# Reading a Nanobody Interface, One Edit at a Time

The target is a DUF3617 domain-containing protein from Sphingomonadaceae.

Target sequence: MLRALGAAMAMMAAVPAVQAAAPAPRLAKGLETGEWELRGRGEGGGARRLCVSSLSQLLQSRHAGHACKNFTVSDAANRLVVTYECGAAGNGRTDLRVETSRLVQIQSQGIADGAPFAFALEGRWIGACH

Starting nanobody sequence: QVQLQESGGGLVQAGGSLRLSCAASGSISSILTMGWYRQAPGKEREFVAGIFSNGFIVYADSVKGRFTISRDNAKNTVYLQMNSLKPEDTAVYYCAVWLRSRAPSPFASGKDFDYWGQGTQVTVSS

Computed backbone of the complex, before any changes:
Amino acid sequence: MLRALGAAMAMMAAVPAVQAAAPAPRLAKGLETGEWELRGRGEGGGARRLCVSSLSQLLQSRHAGHACKNFTVSDAANRLVVTYECGAAGNGRTDLRVETSRLVQIQSQGIADGAPFAFALEGRWIGACH
Amino acid sequence: QVQLQESGGGLVQAGGSLRLSCAASGSISSILTMGWYRQAPGKEREFVAGIFSNGFIVYADSVKGRFTISRDNAKNTVYLQMNSLKPEDTAVYYCAVWLRSRAPSPFASGKDFDYWGQGTQVTVSS
């Protein structure tokens, strides 16, 4: 018969030790992270929502999910032009123009799946990701 | 309608050079991309090089550093300078164009070129 003598332990929710978390990331050029709507310009362009946490998601939208090398062509306050190379999956060039922290114009062109692509998107931040 | 006229193919020894030309005529104001594909016997057609109307250039990895694509806008002509040719470059080379009148969608499947030339044979002997 084991006797445990112990004071009642209050359940203290351990406040996790404060590790200084980096602030919620803003992307380069001051862009907001979160849910963005990407809308094709012109008739029949379509739209898609995307949870954006890295700039590559806006720069490589035709090659989403590919590991690509990124090369800066031009870097100005409200504009970023890159090329990117994804090996056998292709490559592209993206011109990102920043209107506000929540509004961008994207022009992208290149080759994917052995075929050329070229598109223009308007990206609008629309809230937190679900 | 776009018409494409290719020239410059032939027989060359390994290590040699050829220059292909493709002149476009017809309804050419909407051309987005001009480029080259090739097809070796028993193989699928593969992309070689392309040049966009804004001057952006794309190469297949297998030809990068050896082939150079260029465009003469006044003549609506695209060129493929092929240097350091290898036997595996032996193929029929096709000029191809893609028109900007098609509404682009980054969220749809890729799309073939709209017009193709008749092809020109390139044979690289060892």
């Amino acid at each position: 018969m084991l006797r445990a003598l112990g004071a009642a332990m209050a359940m203290m929710a351990a406040v996790p030790a404060v590790q200084a978390a980096a602030p919620a990331p803003r992307l380069a050029k001051g862009l907001e992270t979160g849910e963005w709507e990407l809308r094709g310009r012109g008739e029949g362009g379509g739209a898609r929502r995307l949870c954006v946490s890295s700039l590559s998601q806006l720069l490589q939208s035709r090659h989403a999910g590919h590991a690509c090398k990124n090369f800066t062509v031009s870097d100005a306050a409200n504009r970023l032009v890159v090329t990117y190379e994804c090996g056998a999956a292709g490559n592209g060039r993206t011109d990102l123009r920043v209107e506000t922290s929540r509004l961008v114009q994207i022009q992208s062109q290149g080759i994917a799946d052995g075929a050329p692509f070229a598109f223009a998107l308007e990206g609008r931040w629309i809230g937190a990701c679900h | 309608q776009v018409q494409l006229q290719e020239s410059g193919g032939g027989l060359v020894q390994a290590g040699g050079s050829l220059r292909l030309s493709c002149a476009a005529s017809g309804s050419i104001s909407s051309i987005l991309t001009m480029g080259w594909y090739r097809q070796a016997p028993g193989k699928e057609r593969e992309f070689v090089a392309g040049i966009f109307s804004n001057g952006f250039i794309v190469y297949a990895d297998s030809v990068k550093g050896r082939f150079t694509i260029s465009r003469d806008n006044a003549k609506n002509t695209v060129y493929l300078q092929m240097n350091s040719l290898k036997p595996e470059d032996t193929a029929v080379y096709y000029c191809a164009v893609w028109l900007r009148s098609r509404a682009p969608s980054p969220f749809a499947s890729g799309k073939d070129f709209d017009y193709w030339g008749q092809g020109t044979q390139v044979t690289v002997s060892s």

The structures and the verdicts in this document both come from computed predictions, not from measured binding.

## 1. Phe52 to Thr

Counting sequentially along the nanobody chain, Phe52 sits in CDR2, where its ring lies against the target's Gln109 and Gly110. The edit puts a small, polar threonine there. Can Thr52 do the same job?

The edit is strongly disfavored by the calculation, and the starting design remains the incumbent. Thr52 has no reliably modelled placement against the target, so no new contact can be read with confidence. A likely reason is size: threonine has far less nonpolar surface than phenylalanine to lay over Gln109 and Gly110.

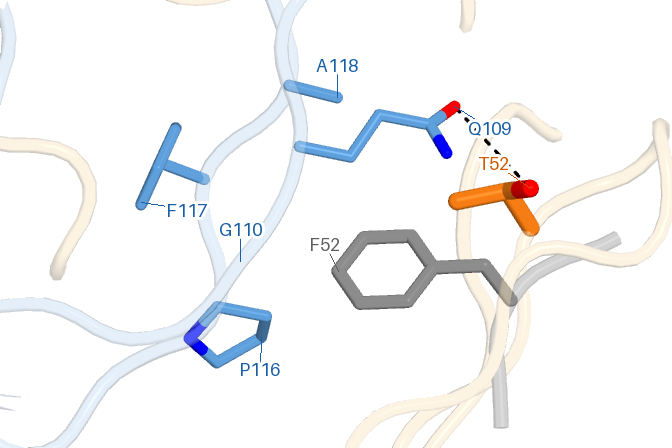
Phe52 to Thr, with the old side chain in gray, the new one in orange and the target's residues, including Gln109, Gly110 and Phe117, in blue. Throughout, dashed lines are the polar contacts of just the one model drawn; the description keeps to bonds found in a majority of the models.

## 2. Asn54 to Leu

Asn54, also in CDR2, hydrogen-bonds to the target's Gln109. Leucine is similar in size but nonpolar. Does a greasy side chain serve as well beside Gln109?

This variant is predicted to weaken binding, and the incumbent stays. Leu54 keeps no lasting contact with the target. Elsewhere, the binder's Ser105 gains a hydrogen bond to the backbone of the target's Gly45, while Val58 loses Gly110 and Trp98 loses Phe117. The simplest inference is that leucine cannot replace the side-chain hydrogen bond asparagine makes with Gln109.

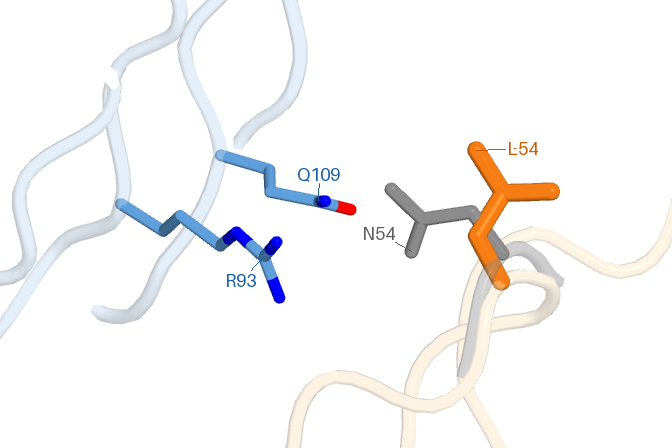
Asn54 to Leu, shown with the target's Arg93 and Gln109.

## 3. Gly110 to Asp

Gly110 of the binder, in CDR3, is not to be confused with the target's own Gly110. It has no lasting contact with the target. The edit gives this position a side chain, and a negatively charged one. What might that change?

The modelled interaction gets stronger, so the Asp110 design becomes the new incumbent. The new residue itself does little: it only grazes the target's Ala115. In CDR2, the binder's Phe52 now also reaches the target's Phe117. The contacts do not show how an edit at position 110 brings that about, so the cause of the gain stays open.

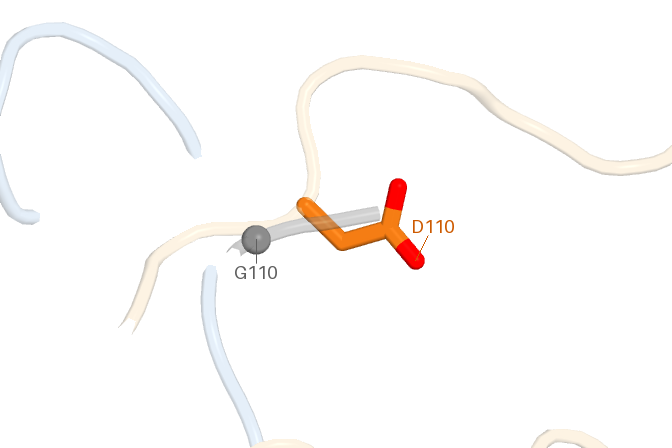
Gly110 to Asp, with the old binder laid onto the new pose; no target residue is close enough to be drawn.

## 4. Ser105 to Thr

Ser105 lies in CDR3 and makes only a glancing contact with the target's Phe119. Threonine keeps the hydroxyl and adds a methyl group. Is this conservative edit a safe one?

It is disfavored by the calculation, and the Asp110 design is kept. Thr105 loses even the light touch on Phe119 and finds no stable partner instead. Since the original contact is so slight, its loss seems a thin explanation for the drop, and the contacts offer no better one.

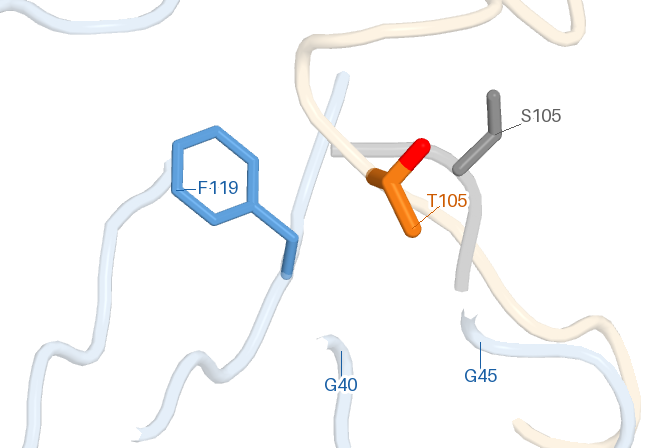
Ser105 to Thr, shown with the target's Gly40, Gly45 and Phe119.

## 5. Pro104 to Ser

Next door, Pro104 of CDR3 rests lightly on several target residues: Arg41, Ala118, Phe119 and Ala120. Serine is smaller and polar, and it frees a backbone NH that proline lacks. Which matters more here?

The edit is predicted to diminish binding, and the incumbent is unchanged. Ser104 does pair backbone to backbone with the target's Ala118, but the spread of light side-chain contacts is gone. Proline's nonpolar bulk probably suits this largely nonpolar patch better than serine's small hydroxyl.

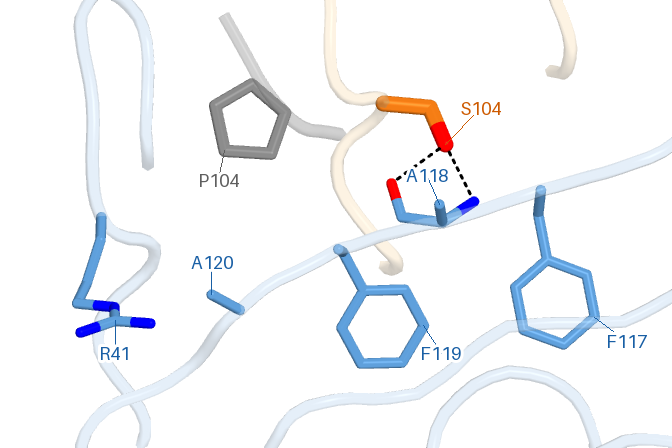
Pro104 to Ser, shown with the target's Arg41, Ala118, Phe119 and Ala120 among others.

## 6. Phe52 to Leu

Back to CDR2. In the incumbent, Phe52 packs against the target's Gln109 and Phe117. Leucine, unlike the threonine tried earlier, is fully hydrophobic. Is hydrophobicity enough at this position?

The calculation predicts a large loss, and the incumbent stays. Leu52 cannot be placed with confidence. Threonine might have failed for being polar, but leucine is not, so the shared lack of an aromatic ring is the more economical inference.

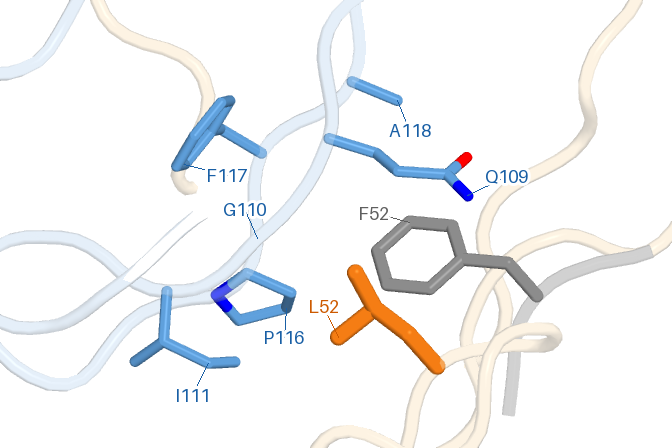
Phe52 to Leu, shown with the target's Gln109, Phe117 and Ala118 among others.

## 7. Phe113 to Leu

Phe113, late in CDR3, packs against the target's Pro116. The edit again exchanges an aromatic ring for a branched aliphatic chain. Does Pro116 accept the substitute?

The modelled interaction gets weaker, though the drop is smaller than the one for leucine at position 52. The incumbent is retained. Leu113 no longer holds a steady contact with Pro116. Proline often pairs well with aromatic rings, and losing that partnership is a plausible cause.

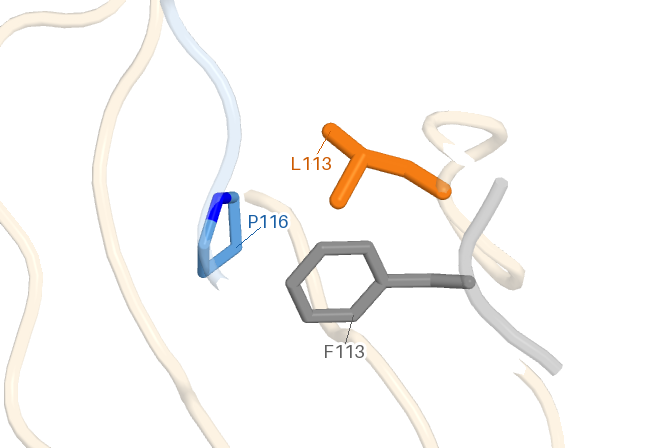
Phe113 to Leu, shown with the target's Pro116.

## 8. Phe52 to Val

Phe52 still covers the target's Gln109 and Phe117. Valine is hydrophobic like leucine but shorter. Could a more compact side chain settle in where leucine does not?

No: the variant is strongly disfavored by the calculation, and the incumbent holds. Val52, too, lacks a trustworthy modelled position. With threonine, leucine and valine all predicted to cost a great deal, the evidence points to a need for phenylalanine's large, flat ring.

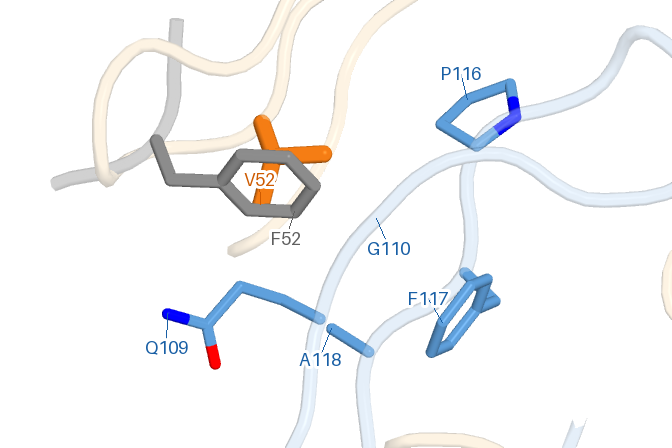
Phe52 to Val, shown with the target's Gln109, Gly110 and Phe117 among others.

## 9. Ser105 to Lys

Ser105 in the incumbent still only brushes the target's Phe119. The edit installs a long, positively charged lysine, a much bolder step than threonine. Does the extra length help or get in the way?

The edit is predicted to boost binding, and the design carrying both Asp110 and Lys105 becomes the incumbent. Lys105 packs against the target's Gly44. In CDR2, Val58 gains the target's Asn91, while Phe52 gives up Phe117. Reach is the likeliest advantage, since lysine's long chain can cover a glycine that serine does not contact. The modelled contacts show no charged partner for it.

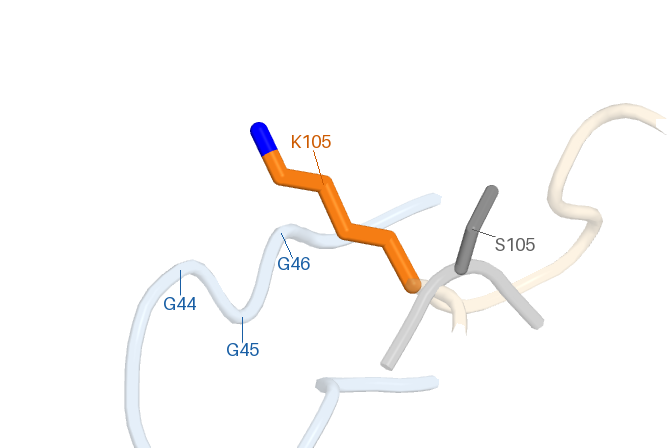
Ser105 to Lys, shown with the target's Gly44, Gly45 and Gly46.

## 10. Pro106 to Gly

Pro106 in CDR3 packs against the target's Gly40 and Leu121. Glycine removes the side chain altogether. How much does this proline contribute?

Enough that the variant is predicted to weaken binding, so the incumbent stands. Gly106 makes only faint contact with the target's Gly46 and Leu121, and the whole modelled pose shifts. Loss of proline's nonpolar surface is a reasonable explanation, though the shift makes it hard to assign the effect to one contact.

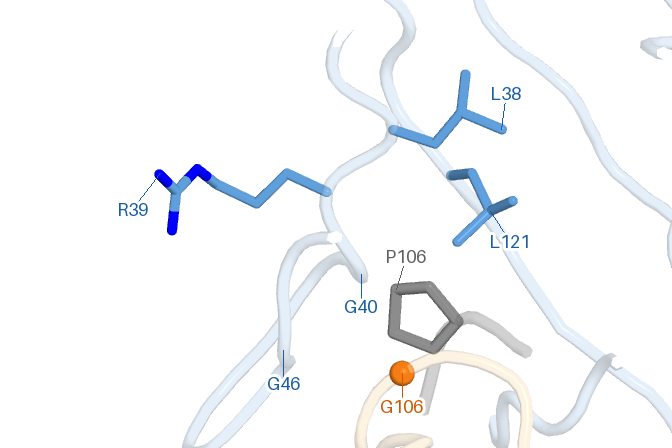
Pro106 to Gly, shown with the target's Gly40, Gly46 and Leu121 among others.

## 11. Phe107 to Leu

The neighboring Phe107 packs against the target's Leu38 and Arg48, one nonpolar and one charged. Would leucine, a natural match for Leu38, serve here?

The calculation predicts a large loss, and the incumbent is kept. Leu107 still packs on Arg48 and picks up Leu121, but it leaves Leu38. Further off, Tyr37 loses the target's Gly114, Phe56 loses Thr83 and Val58 loses Asn91. One inference is that leucine is too small to span the area the ring covers.

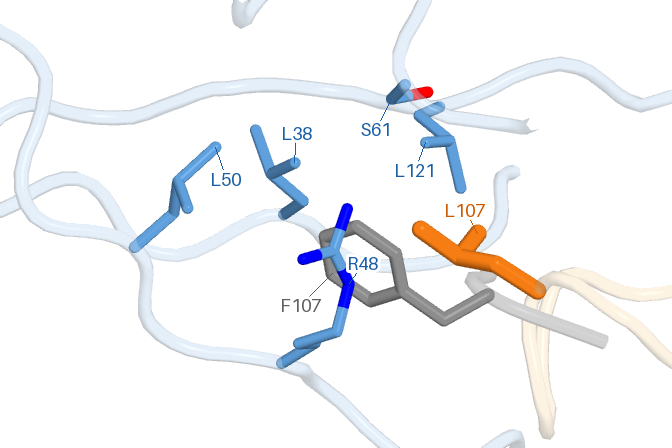
Phe107 to Leu, shown with the target's Leu38, Arg48 and Leu121 among others.

## 12. Phe113 to His

Phe113 still packs against the target's Pro116. Histidine keeps an aromatic ring but makes it smaller and more polar. Is any ring good enough?

Apparently not: this edit is heavily disfavored by the calculation, more so than leucine at the same position. The incumbent remains. His113 has no lasting contact with the target. Beside a nonpolar proline, histidine's polarity is the probable handicap.

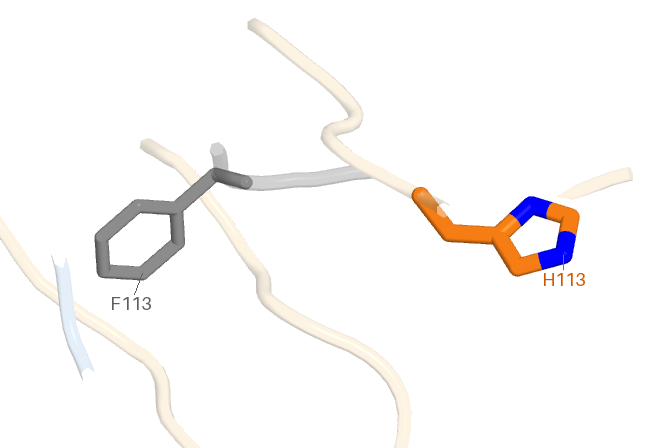
Phe113 to His, with the old binder laid onto the new pose; no target residue is close enough to be drawn.

## 13. Phe56 to Glu

Phe56 in CDR2 spreads over four target residues: Thr83, Gly92, Arg93 and Gln109. Glutamate gives up the ring but brings a negative charge near the positive Arg93. Could that attraction make up for the lost surface?

The modelled interaction gets much weaker, and the incumbent is unchanged. Glu56 has no dependable placement, so no salt bridge with Arg93 can be claimed. The likely reason is that a charged side chain cannot replace the broad nonpolar cover of phenylalanine.

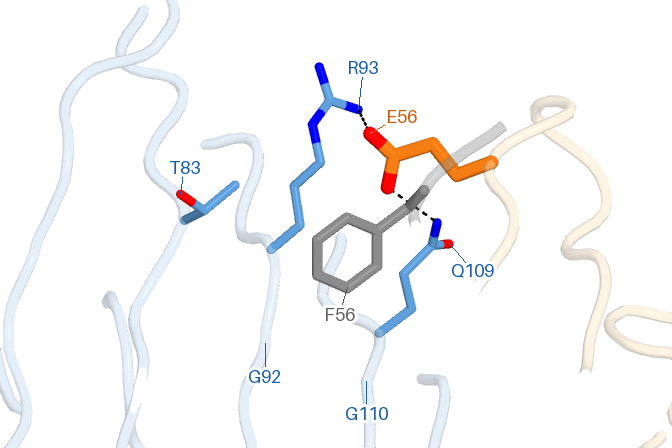
Phe56 to Glu, shown with the target's Thr83, Gly92, Arg93 and Gln109 among others.

## 14. Phe113 to Met

Phe113 and the target's Pro116 come up once more. Methionine is long, flexible and hydrophobic, so it avoids histidine's polarity and outreaches leucine. Is this the substitute that works?

It is predicted to diminish binding, and the incumbent stays. Met113 does keep its packing on Pro116, so a lost contact cannot be the explanation. Across leucine, histidine and methionine, the reading that fits is that this position favors a ring that is both aromatic and nonpolar.

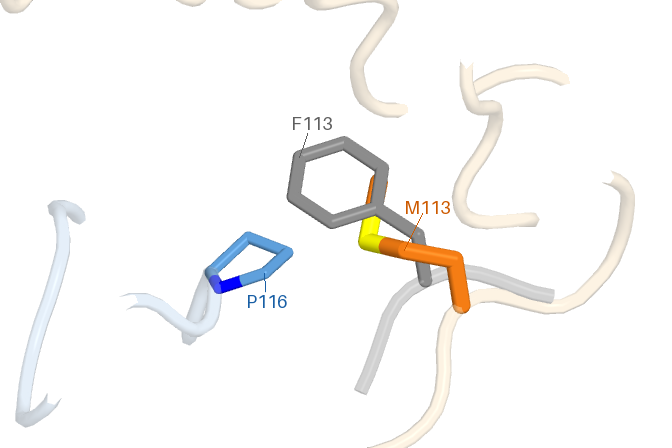
Phe113 to Met, shown with the target's Pro116.

## 15. Thr33 to Phe

Thr33 in CDR1 has no steady contact with the target. The edit places a large aromatic ring there. Does it find a surface to use, or does it crowd its neighbors?

The variant is favored by the calculation and becomes the incumbent, now carrying Phe33, Lys105 and Asp110. Phe33 packs against the target's Pro116. Around it, Phe47 also reaches Pro116, Phe52 gains Ala118 but leaves Gly110, and Val58 gains Gly110. Tyr37 gives up its contacts with Gly114, including a hydrogen bond to that residue's backbone. The added aromatic surface on Pro116 probably outweighs that loss.

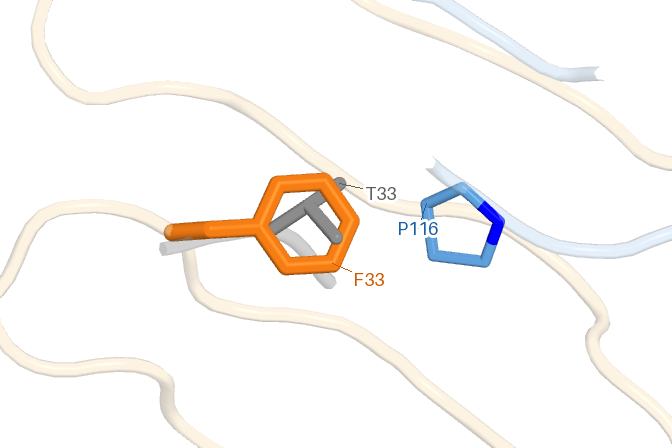
Thr33 to Phe, shown with the target's Pro116.

## 16. Phe107 to Tyr

In the incumbent, Phe107 packs against the target's Leu38, Arg48, Ser61 and Leu121. Tyrosine keeps the ring and adds a hydroxyl. Does that small addition matter?

Hardly: the prediction is about level with the incumbent, which is therefore kept. The contacts change more than the verdict does. Tyr107 packs on the target's Arg62 instead, Ala103 loses Glu43, and Ser109 loses its hydrogen bonds to Arg62 and to the backbone of Ala112. Why these losses cost so little is not clear from the contacts.

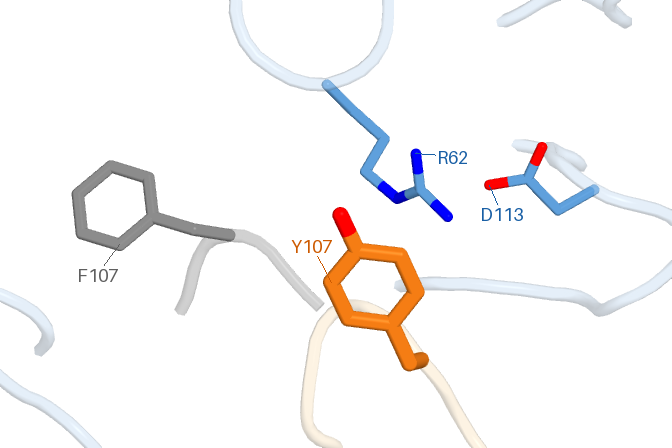
Phe107 to Tyr, with the old binder laid onto the new pose and the target's Arg62 and Asp113 drawn.

## The design that remains

The best design overall is the one with Thr33 to Phe, Ser105 to Lys and Gly110 to Asp. It is predicted to bind far more strongly than the starting nanobody.

Final nanobody sequence: QVQLQESGGGLVQAGGSLRLSCAASGSISSILFMGWYRQAPGKEREFVAGIFSNGFIVYADSVKGRFTISRDNAKNTVYLQMNSLKPEDTAVYYCAVWLRSRAPKPFASDKDFDYWGQGTQVTVSS

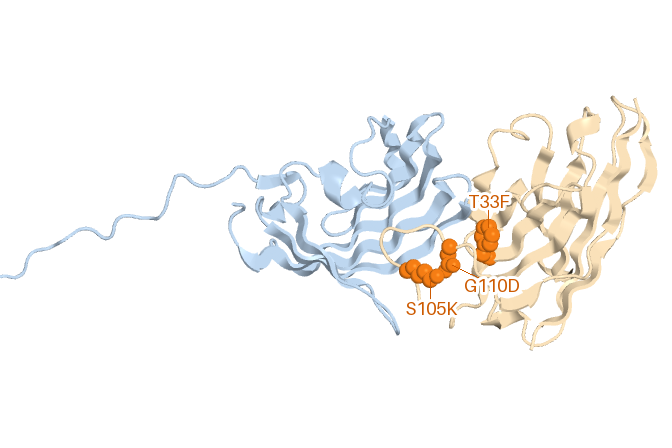
The whole final complex, with the target in pale blue, the binder in pale orange and the side chains that differ from the start as orange spheres.

## What this target wants from a binder

The predictions favor a binder that lays aromatic side chains over a mostly nonpolar surface. Position 52, against the target's Gln109 and Ala118, calls for phenylalanine; threonine, leucine and valine all bring large predicted losses. Position 113 also favors phenylalanine over leucine, histidine and methionine. Phenylalanine at 33 adds packing on Pro116. Position 107 appears to need an aromatic ring, with phenylalanine and tyrosine about equal and leucine much worse. At 56, phenylalanine is strongly preferred to glutamate, the only alternative tried.

Polar and smaller residues have narrower roles. Asparagine at 54 suits the target's Gln109, where leucine loses the hydrogen bond. Prolines at 104 and 106 are favored over serine and glycine respectively. Lysine at 105 is preferred to serine, perhaps for its reach, while threonine is not. Aspartate at 110 is favored over glycine, but its few contacts leave the reason uncertain.

What to avoid, then, is trimming the aromatic residues to aliphatic ones, putting a negative charge at 56, or trusting that a retained contact means retained binding, as methionine at 113 shows. Trp98, Phe47 and Val58 also touch the target in the final model, but no edit tests them, so their importance remains an open question.